Mutating a minibinder against a Luteimonas fimbrial protein

The target is an isopeptide-forming domain-containing fimbrial protein from Luteimonas.

Target sequence: ADATGSVGNVVVASNPAGGNDPEPVCTSCETEHPVVATSITVAKTSNPATGSEVSPGDTLTYTLTATVANSATTEVLTLSDTLGTGLTFGSVTDAGAFACTGALTCTLPAGTLPGVYTLTYTATVNADATGSVGNVVVASNPAGGNDPEPVCT

Starting binder: SALTLRQANEIWLEALRQALEQMRASGDPRYEPFIRMLEEALEAGENAAEKFAEILIAMEQEGLMSGEPAKNMYRYARETNERIRRAQ

Predicted complex (target, then binder):
Amino acid sequence: ADATGSVGNVVVASNPAGGNDPEPVCTSCETEHPVVATSITVAKTSNPATGSEVSPGDTLTYTLTATVANSATTEVLTLSDTLGTGLTFGSVTDAGAFACTGALTCTLPAGTLPGVYTLTYTATVNADATGSVGNVVVASNPAGGNDPEPVCT
Amino acid sequence: SALTLRQANEIWLEALRQALEQMRASGDPRYEPFIRMLEEALEAGENAAEKFAEILIAMEQEGLMSGEPAKNMYRYARETNERIRRAQ
């Protein structure tokens, strides 16, 4: 008998002995499961939009968007935002699912499910600001952990 | 029991449909490119959360964060995240 009792776990369809039966058709003799990795992307946008002119005393609203896809995170995701010269931090107006502390350090916990997570905060253009103002977010998770390095877009 | 990726994607497709319906209702021609993006995402039927985020970010980059369609998308994202969390 072909493939019966063989080493390994491949299922092989075979005819029983002595029949007029046609060769069996195996329509589901194997399984395949694509492995999809967690995807973590982070974007920052502003209102007024980046490139727009602002004046001293204006309020800027920044939105950070983290998108988790495919699988839940297994490590804490940290967004660290640094205001550039000429800006003064206002407040986190809507933290969403983030836990925010101090100098604009906001975290999503390990086990965050796939989804779209936003937070907003404000800054004011200082009275003595010149040139341009801006800020930078750095997204990070523990080195050597099981989650991919976040991708800033 | 945990949702499958397909089930979660279906919930995000609902969020895309809600966003499309409300954005069409706004009647504001500035949103027409994003209406097309929402339609394309729904036709594709996959990666709905990622498409939702892409469209929201694109609207924000065009300075449309404070309009009702963007406010609706922020709300739908939060509701959808919570719905998926509760289904776990």
């Amino acid at each position: 008998a072909d493939a019966t009792g063989s080493v390994g776990n491949v299922v092989v369809a075979s005819n029983p002995a002595g029949g007029n039966d046609p060769e069996p058709v195996c329509t589901s003799c194997e399984t395949e499961h694509p492995v999809v990795a967690t995807s973590i992307t982070v974007a920052k946008t502003s209102n007024p939009a980046t490139g727009s002119e602002v004046s001293p005393g204006d309020t800027l609203t920044y939105t950070l968007t983290a998108t988790v896809a495919n699988s839940a995170t297994t490590e804490v995701l940290t967004l660290s935002d640094t205001l550039g010269t000429g800006l003064t931090f206002g407040s986190v107006t809507d933290a969403g699912a983030f836990a925010c502390t101090g100098a604009l350090t906001c975290t999503l916990p390990a086990g965050t499910l796939p989804g779209v997570y936003t937070l907003t905060y404000t800054a004011t253009v200082n009275a003595d600001a010149t040139g341009s103002v801006g800020n930078v977010v750095v997204a990070s998770n523990p080195a050597g952990g099981n989650d991919p390095e976040p991708v800033c877009t | 029991s945990a949702l499958t990726l397909r089930q979660a994607n279906e919930i995000w497709l609902e969020a895309l449909r809600q966003a499309l319906e409300q954005m069409r209702a706004s009647g504001d021609p500035r949103y027409e490119p994003f209406i097309r993006m929402l339609e394309e995402a729904l036709e594709a039927g996959e990666n709905a959360a990622e498409k939702f985020a892409e469209i929201l970010i694109a609207m924000e980059q065009e300075g449309l964060m404070s309009g009702e369609p963007a406010k609706n998308m922020y709300r739908y994202a939060r509701e959808t995240n919570e719905r998926i969390r509760r289904a776990q």

All structures and outcomes here are computed predictions, untested by experiment.

1. Does the binder carrying p.Glu60Ser, p.Tyr74Leu and p.Arg78Asn lose affinity for the target? Prediction: Yes, affinity falls, and the starting binder remains the parent sequence. In helix 3, Ser60 keeps the hydrogen bond to target Thr45 and adds one to the Ser46 backbone. In helix 4, Leu74 loses tyrosine's contact with target Thr63, while Asn78 trades a salt bridge with target Asp94 for a hydrogen bond and no longer bonds to Thr118. Losing arginine's charge and reach may matter, but no mutation is isolated.

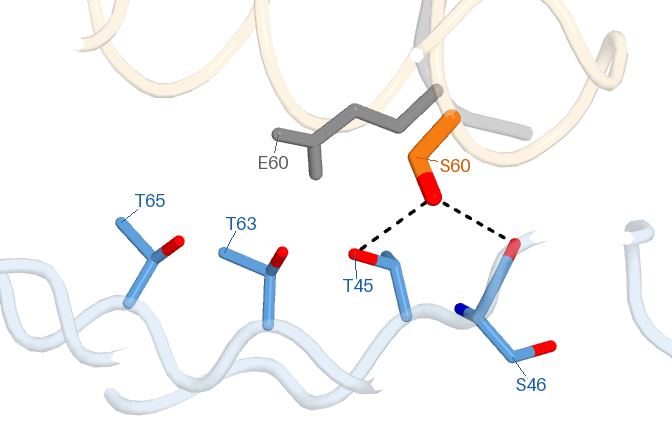
The p.Glu60Ser site, with the old side chain gray, the new one orange, and target Thr45, Ser46, Thr63 and Thr65 blue. The close-ups each come from a single predicted structure, whose polar contacts are dashed; the text goes by what most predictions agree on, which may be fewer bonds.

2. Would p.Leu5Arg hurt how this binder sticks to the target? Prediction: No, it should help, and the mutation joins the parent sequence. Leu5, in helix 1, rests against target Asn70. Arginine keeps that contact and also reaches target Val36, so its greater length probably lets it cover more of these loops.

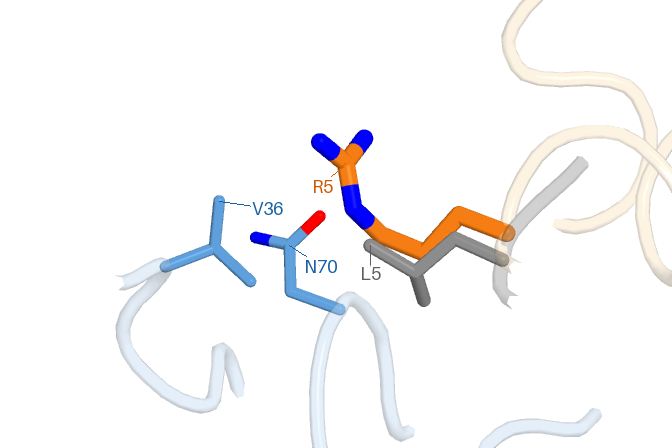
The p.Leu5Arg site with target Val36 and Asn70.

3. Would p.Gln7Glu with p.Glu60Leu be a gain or a loss for binding? Prediction: A large loss, so the parent sequence stands. Binder position 7, in helix 1, makes no lasting contact as either residue. The binder docks differently, with Leu60 against target Thr82, whereas Glu60 meets Thr45 and Thr63. The contacts do not reveal which mutation causes the move.

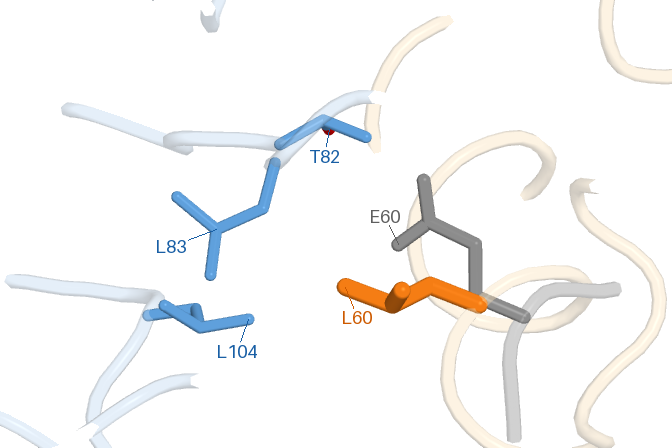
An overlay of the binders at p.Glu60Leu, with target Thr82, Leu83 and Leu104.

4. In which direction do p.Glu60Leu and p.Tyr74Leu push binding? Prediction: Upward, and both are carried forward. Leu60 gives up the hydrogen bond to target Thr45 but still lies against Thr45 and Thr63. Leu74 keeps target Thr118 and releases Thr63. Binder Gln61 and Met65 gain contacts with target Thr45 and Thr61, respectively. Leucines may suit the methyl groups of these threonine-rich strands, though each also appears in an earlier losing combination, so context seems important.

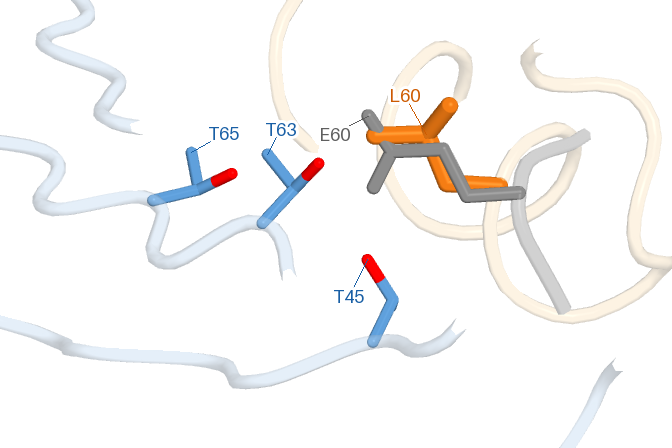
The p.Glu60Leu site with target Thr45, Thr63 and Thr65.

5. Should you expect p.Ala8Gln with p.Met73Phe to leave binding intact, or change it? Prediction: Change it, for the worse, so the pair is dropped. In helix 1, Gln8 grazes target Pro114, where alanine has no regular contact. Position 73, in helix 4, has no steady partner before or after. Binder Met65 loses target Asn47, suggesting an indirect effect.

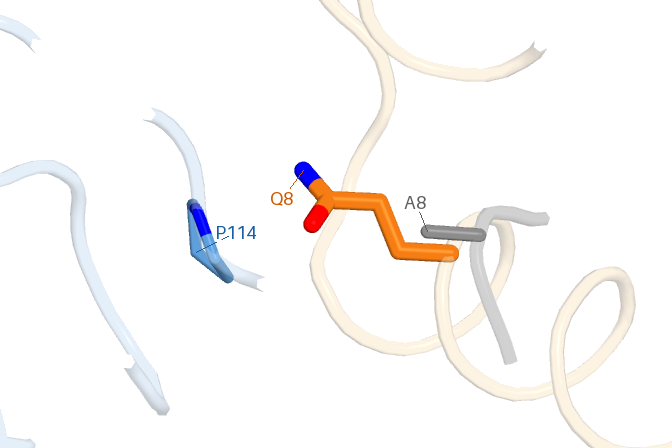
The p.Ala8Gln site with target Pro114.

6. Does the variant with only p.Ala8Gln lose affinity? Prediction: Yes, a great deal, and the parent sequence is unchanged. Binder Ala8 has no stable target contact, and the variant cannot be placed reliably, so contacts do not explain the loss.

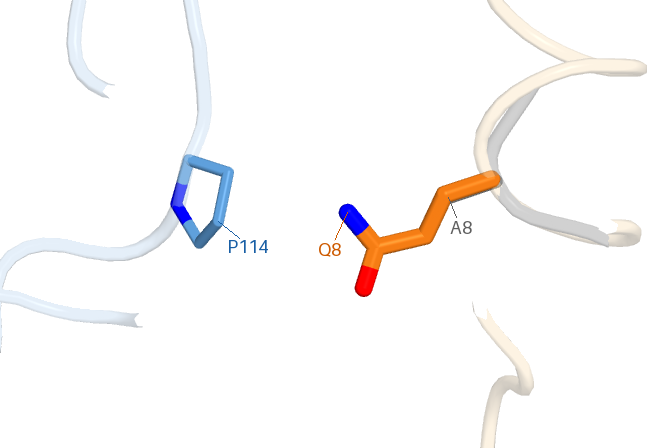
An overlay of the binders at p.Ala8Gln, with target Pro114.

7. Would p.Trp12Phe with p.Ala53Glu hurt binding? Prediction: Yes, badly, and neither is kept. In the parent sequence, Trp12 of helix 1 covers target Gly115 and Val116, while Ala53 of helix 3 sits against target Thr67 and Val116. The variant has no dependable docking position. A smaller ring may cover less surface, and glutamate may force charge into a tight space; either could be responsible.

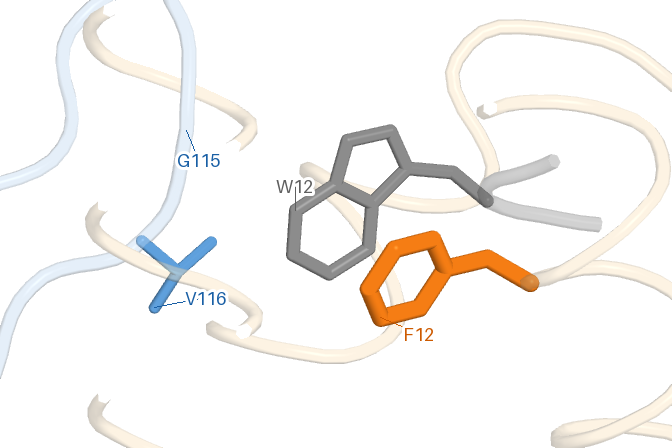
An overlay of the binders at p.Trp12Phe, with target Gly115 and Val116.

8. Would p.Leu74Ile, p.Arg78Thr and p.Asn81Leu together be a gain or a loss? Prediction: A large loss, so all are discarded. In the parent's helix 4, Leu74 touches target Thr118, Arg78 bonds to target Asp94 and Thr118, and Asn81 hydrogen-bonds to the target's Val116 backbone beside Tyr117. The variant's placement is uncertain. Threonine lacks arginine's charge and length, and leucine's side chain cannot hydrogen-bond, which plausibly dismantles this polar network.

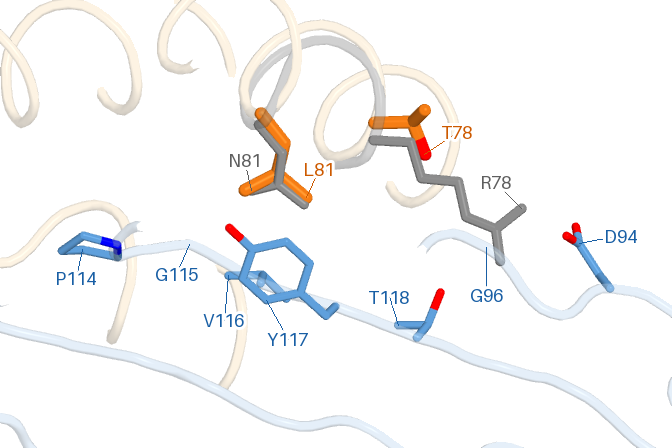
An overlay at p.Asn81Leu and p.Arg78Thr, with target residues including Asp94, Val116, Tyr117 and Thr118.

9. In which direction do p.Arg85Val and p.Gln88Val push binding? Prediction: Sharply downward, so the parent sequence stays. Arg85 in helix 4 and Gln88 at the binder's tail both lean on target Leu113, which the valines only skim. Binder Arg78 also loses its hydrogen bond to the target's Thr118 backbone. Reach seems to count for more here than hydrophobicity.

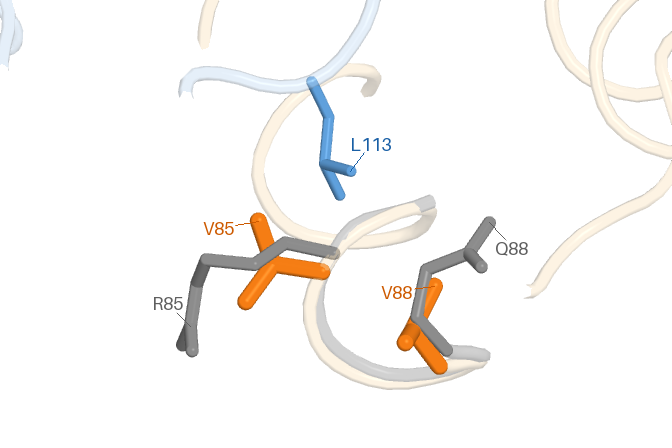
The p.Arg85Val and p.Gln88Val sites with target Leu113.

10. Should you expect p.Glu62Trp with p.Asn81Phe to preserve binding, or change it? Prediction: Change it, much for the worse, and neither is retained. Glu62, in helix 3, only brushes target Ala49, while binder Asn81 engages target Val116 and Tyr117. No reliable complex emerges for the variant. Phenylalanine cannot replace asparagine's hydrogen bond, a possible cause, although the bulky tryptophan may contribute.

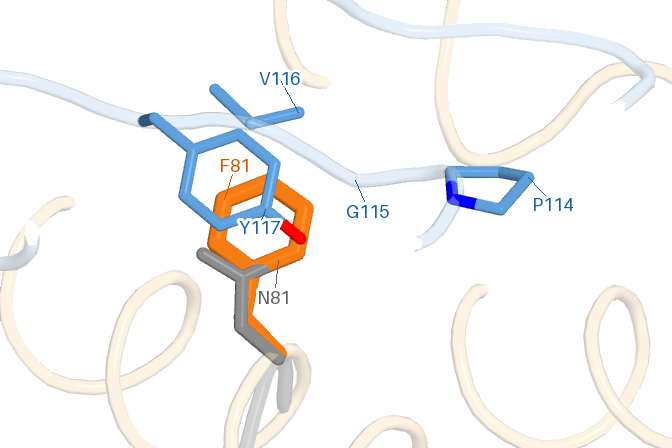
An overlay at p.Asn81Phe, with target Pro114, Gly115, Val116 and Tyr117.

11. Does the variant with only p.Met73Phe lose affinity? Prediction: Yes, heavily, and it is set aside. Neither side chain holds a target contact, yet binder Met65 loses target Asn47 and Thr61, and binder Ala77 loses target Val116. The rigid ring may disturb the binder's own packing and displace these neighbours.

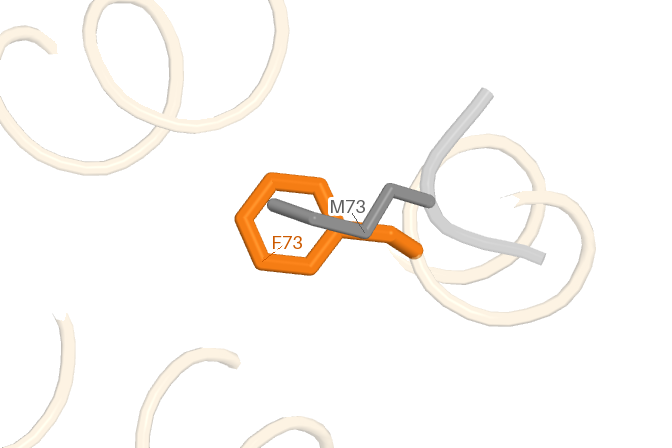
The binder's p.Met73Phe site.

12. Would p.Ala8Gln, p.Ser66Thr and p.Thr80Val together hurt binding? Prediction: No, they should help, and all three enter the parent sequence. None of the replaced residues contacts the target consistently. Gln8 now brushes target Pro114, loop residue Thr66 brushes target Asn47, and Val80 in helix 4 gains no steady partner. Such faint contacts do not explain the gain, particularly as Gln8 alone is unfavorable.

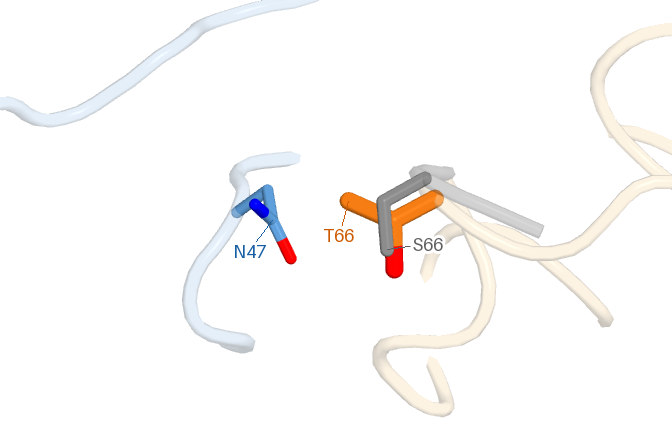
The p.Ser66Thr site with target Asn47.

13. Would p.Gln61Arg, p.Leu74Met and p.Gln88Tyr be a gain or a loss? Prediction: A large loss, and none is adopted. Binder Gln61, Leu74 and Gln88 meet target Thr45, Thr118 and Leu113, respectively. The variant settles elsewhere: Arg61 grazes target Gly102, Met74 lies on a patch around target Leu83 and Val136, and Tyr88 hydrogen-bonds to target Ser39 while touching Thr41 and Val151. These contacts apparently cannot replace the original interface, and no single mutation can be blamed.

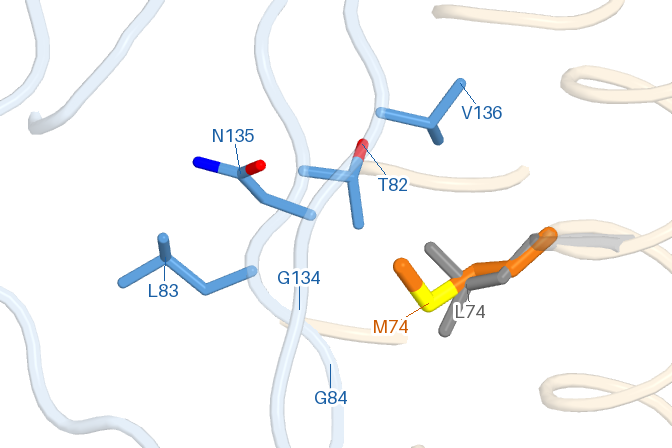
An overlay at p.Leu74Met, with target residues including Thr82, Leu83, Asn135 and Val136.

14. In which direction do p.Ala53Ile, p.Ile57Phe and p.Thr66Asn push binding? Prediction: Steeply downward, leaving the parent sequence in place. In helix 3, Ala53 fits against target Thr67 and Val116, and Ile57 against target Ala43 and Thr65. Binder Thr66 hardly reaches target Asn47. The variant cannot be docked with confidence. Larger side chains may hold the helix off the strands, though the loop mutation could also matter.

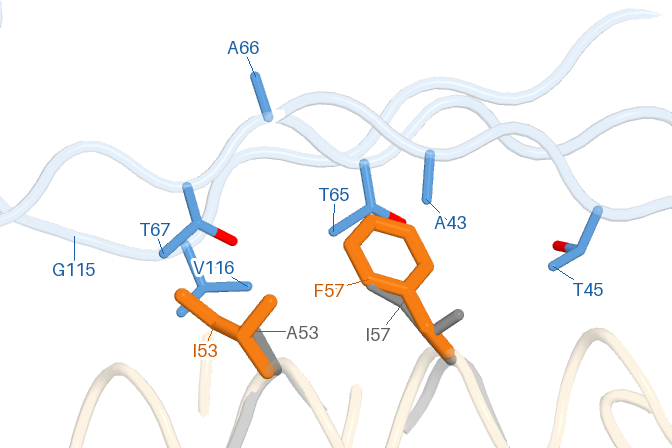
An overlay at p.Ile57Phe and p.Ala53Ile, with target residues including Ala43, Thr65, Thr67 and Val116.

15. Should you expect p.Ala53Asp to leave binding intact, or change it? Prediction: Change it, greatly for the worse, so alanine stays. Its methyl group nestles against target Thr67 and Val116, whereas the aspartate variant has no trustworthy placement. Burying a charge is probably costly, and the losses in combinations containing glutamate or isoleucine here also fit a shortage of room.

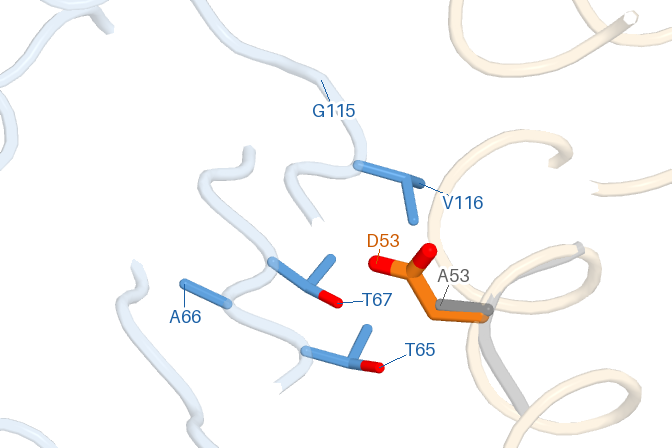
An overlay at p.Ala53Asp, with target residues including Thr65, Thr67 and Val116.

The best design comes from trial 12 and is predicted to bind far better than the start, with a confidently modelled interface. It carries p.Leu5Arg, p.Ala8Gln, p.Glu60Leu, p.Ser66Thr, p.Tyr74Leu and p.Thr80Val.

Final binder: SALTRRQQNEIWLEALRQALEQMRASGDPRYEPFIRMLEEALEAGENAAEKFAEILIAMLQEGLMTGEPAKNMLRYAREVNERIRRAQ

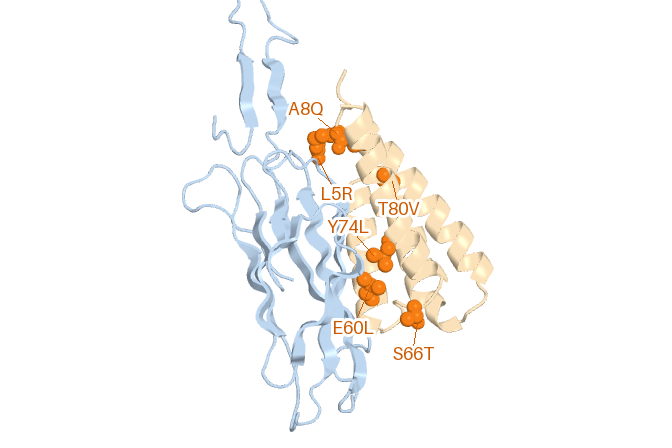
The final complex, with the target pale blue, the binder pale orange and the mutated side chains as orange spheres.

Across the target's strands, the predictions favor close nonpolar packing from the binder: a tiny Ala53, aliphatic Ile57, leucines together at 60 and 74, and the broad ring of Trp12. They favor keeping binder Arg78 for target Asp94 and Thr118, and binder Asn81 for the target's Val116 backbone. At the target's loops, long binder side chains do well: Arg5, Arg85 and Gln88. Of these preferences, only those at 5 and 53 rest on single mutations, and Gln8, Thr66 and Val80 are supported only as a set.

The predictions argue against charge or bulk at binder position 53, phenylalanine at 73, short valines at both 85 and 88, and combinations that remove the polar bonds of Arg78 or Asn81.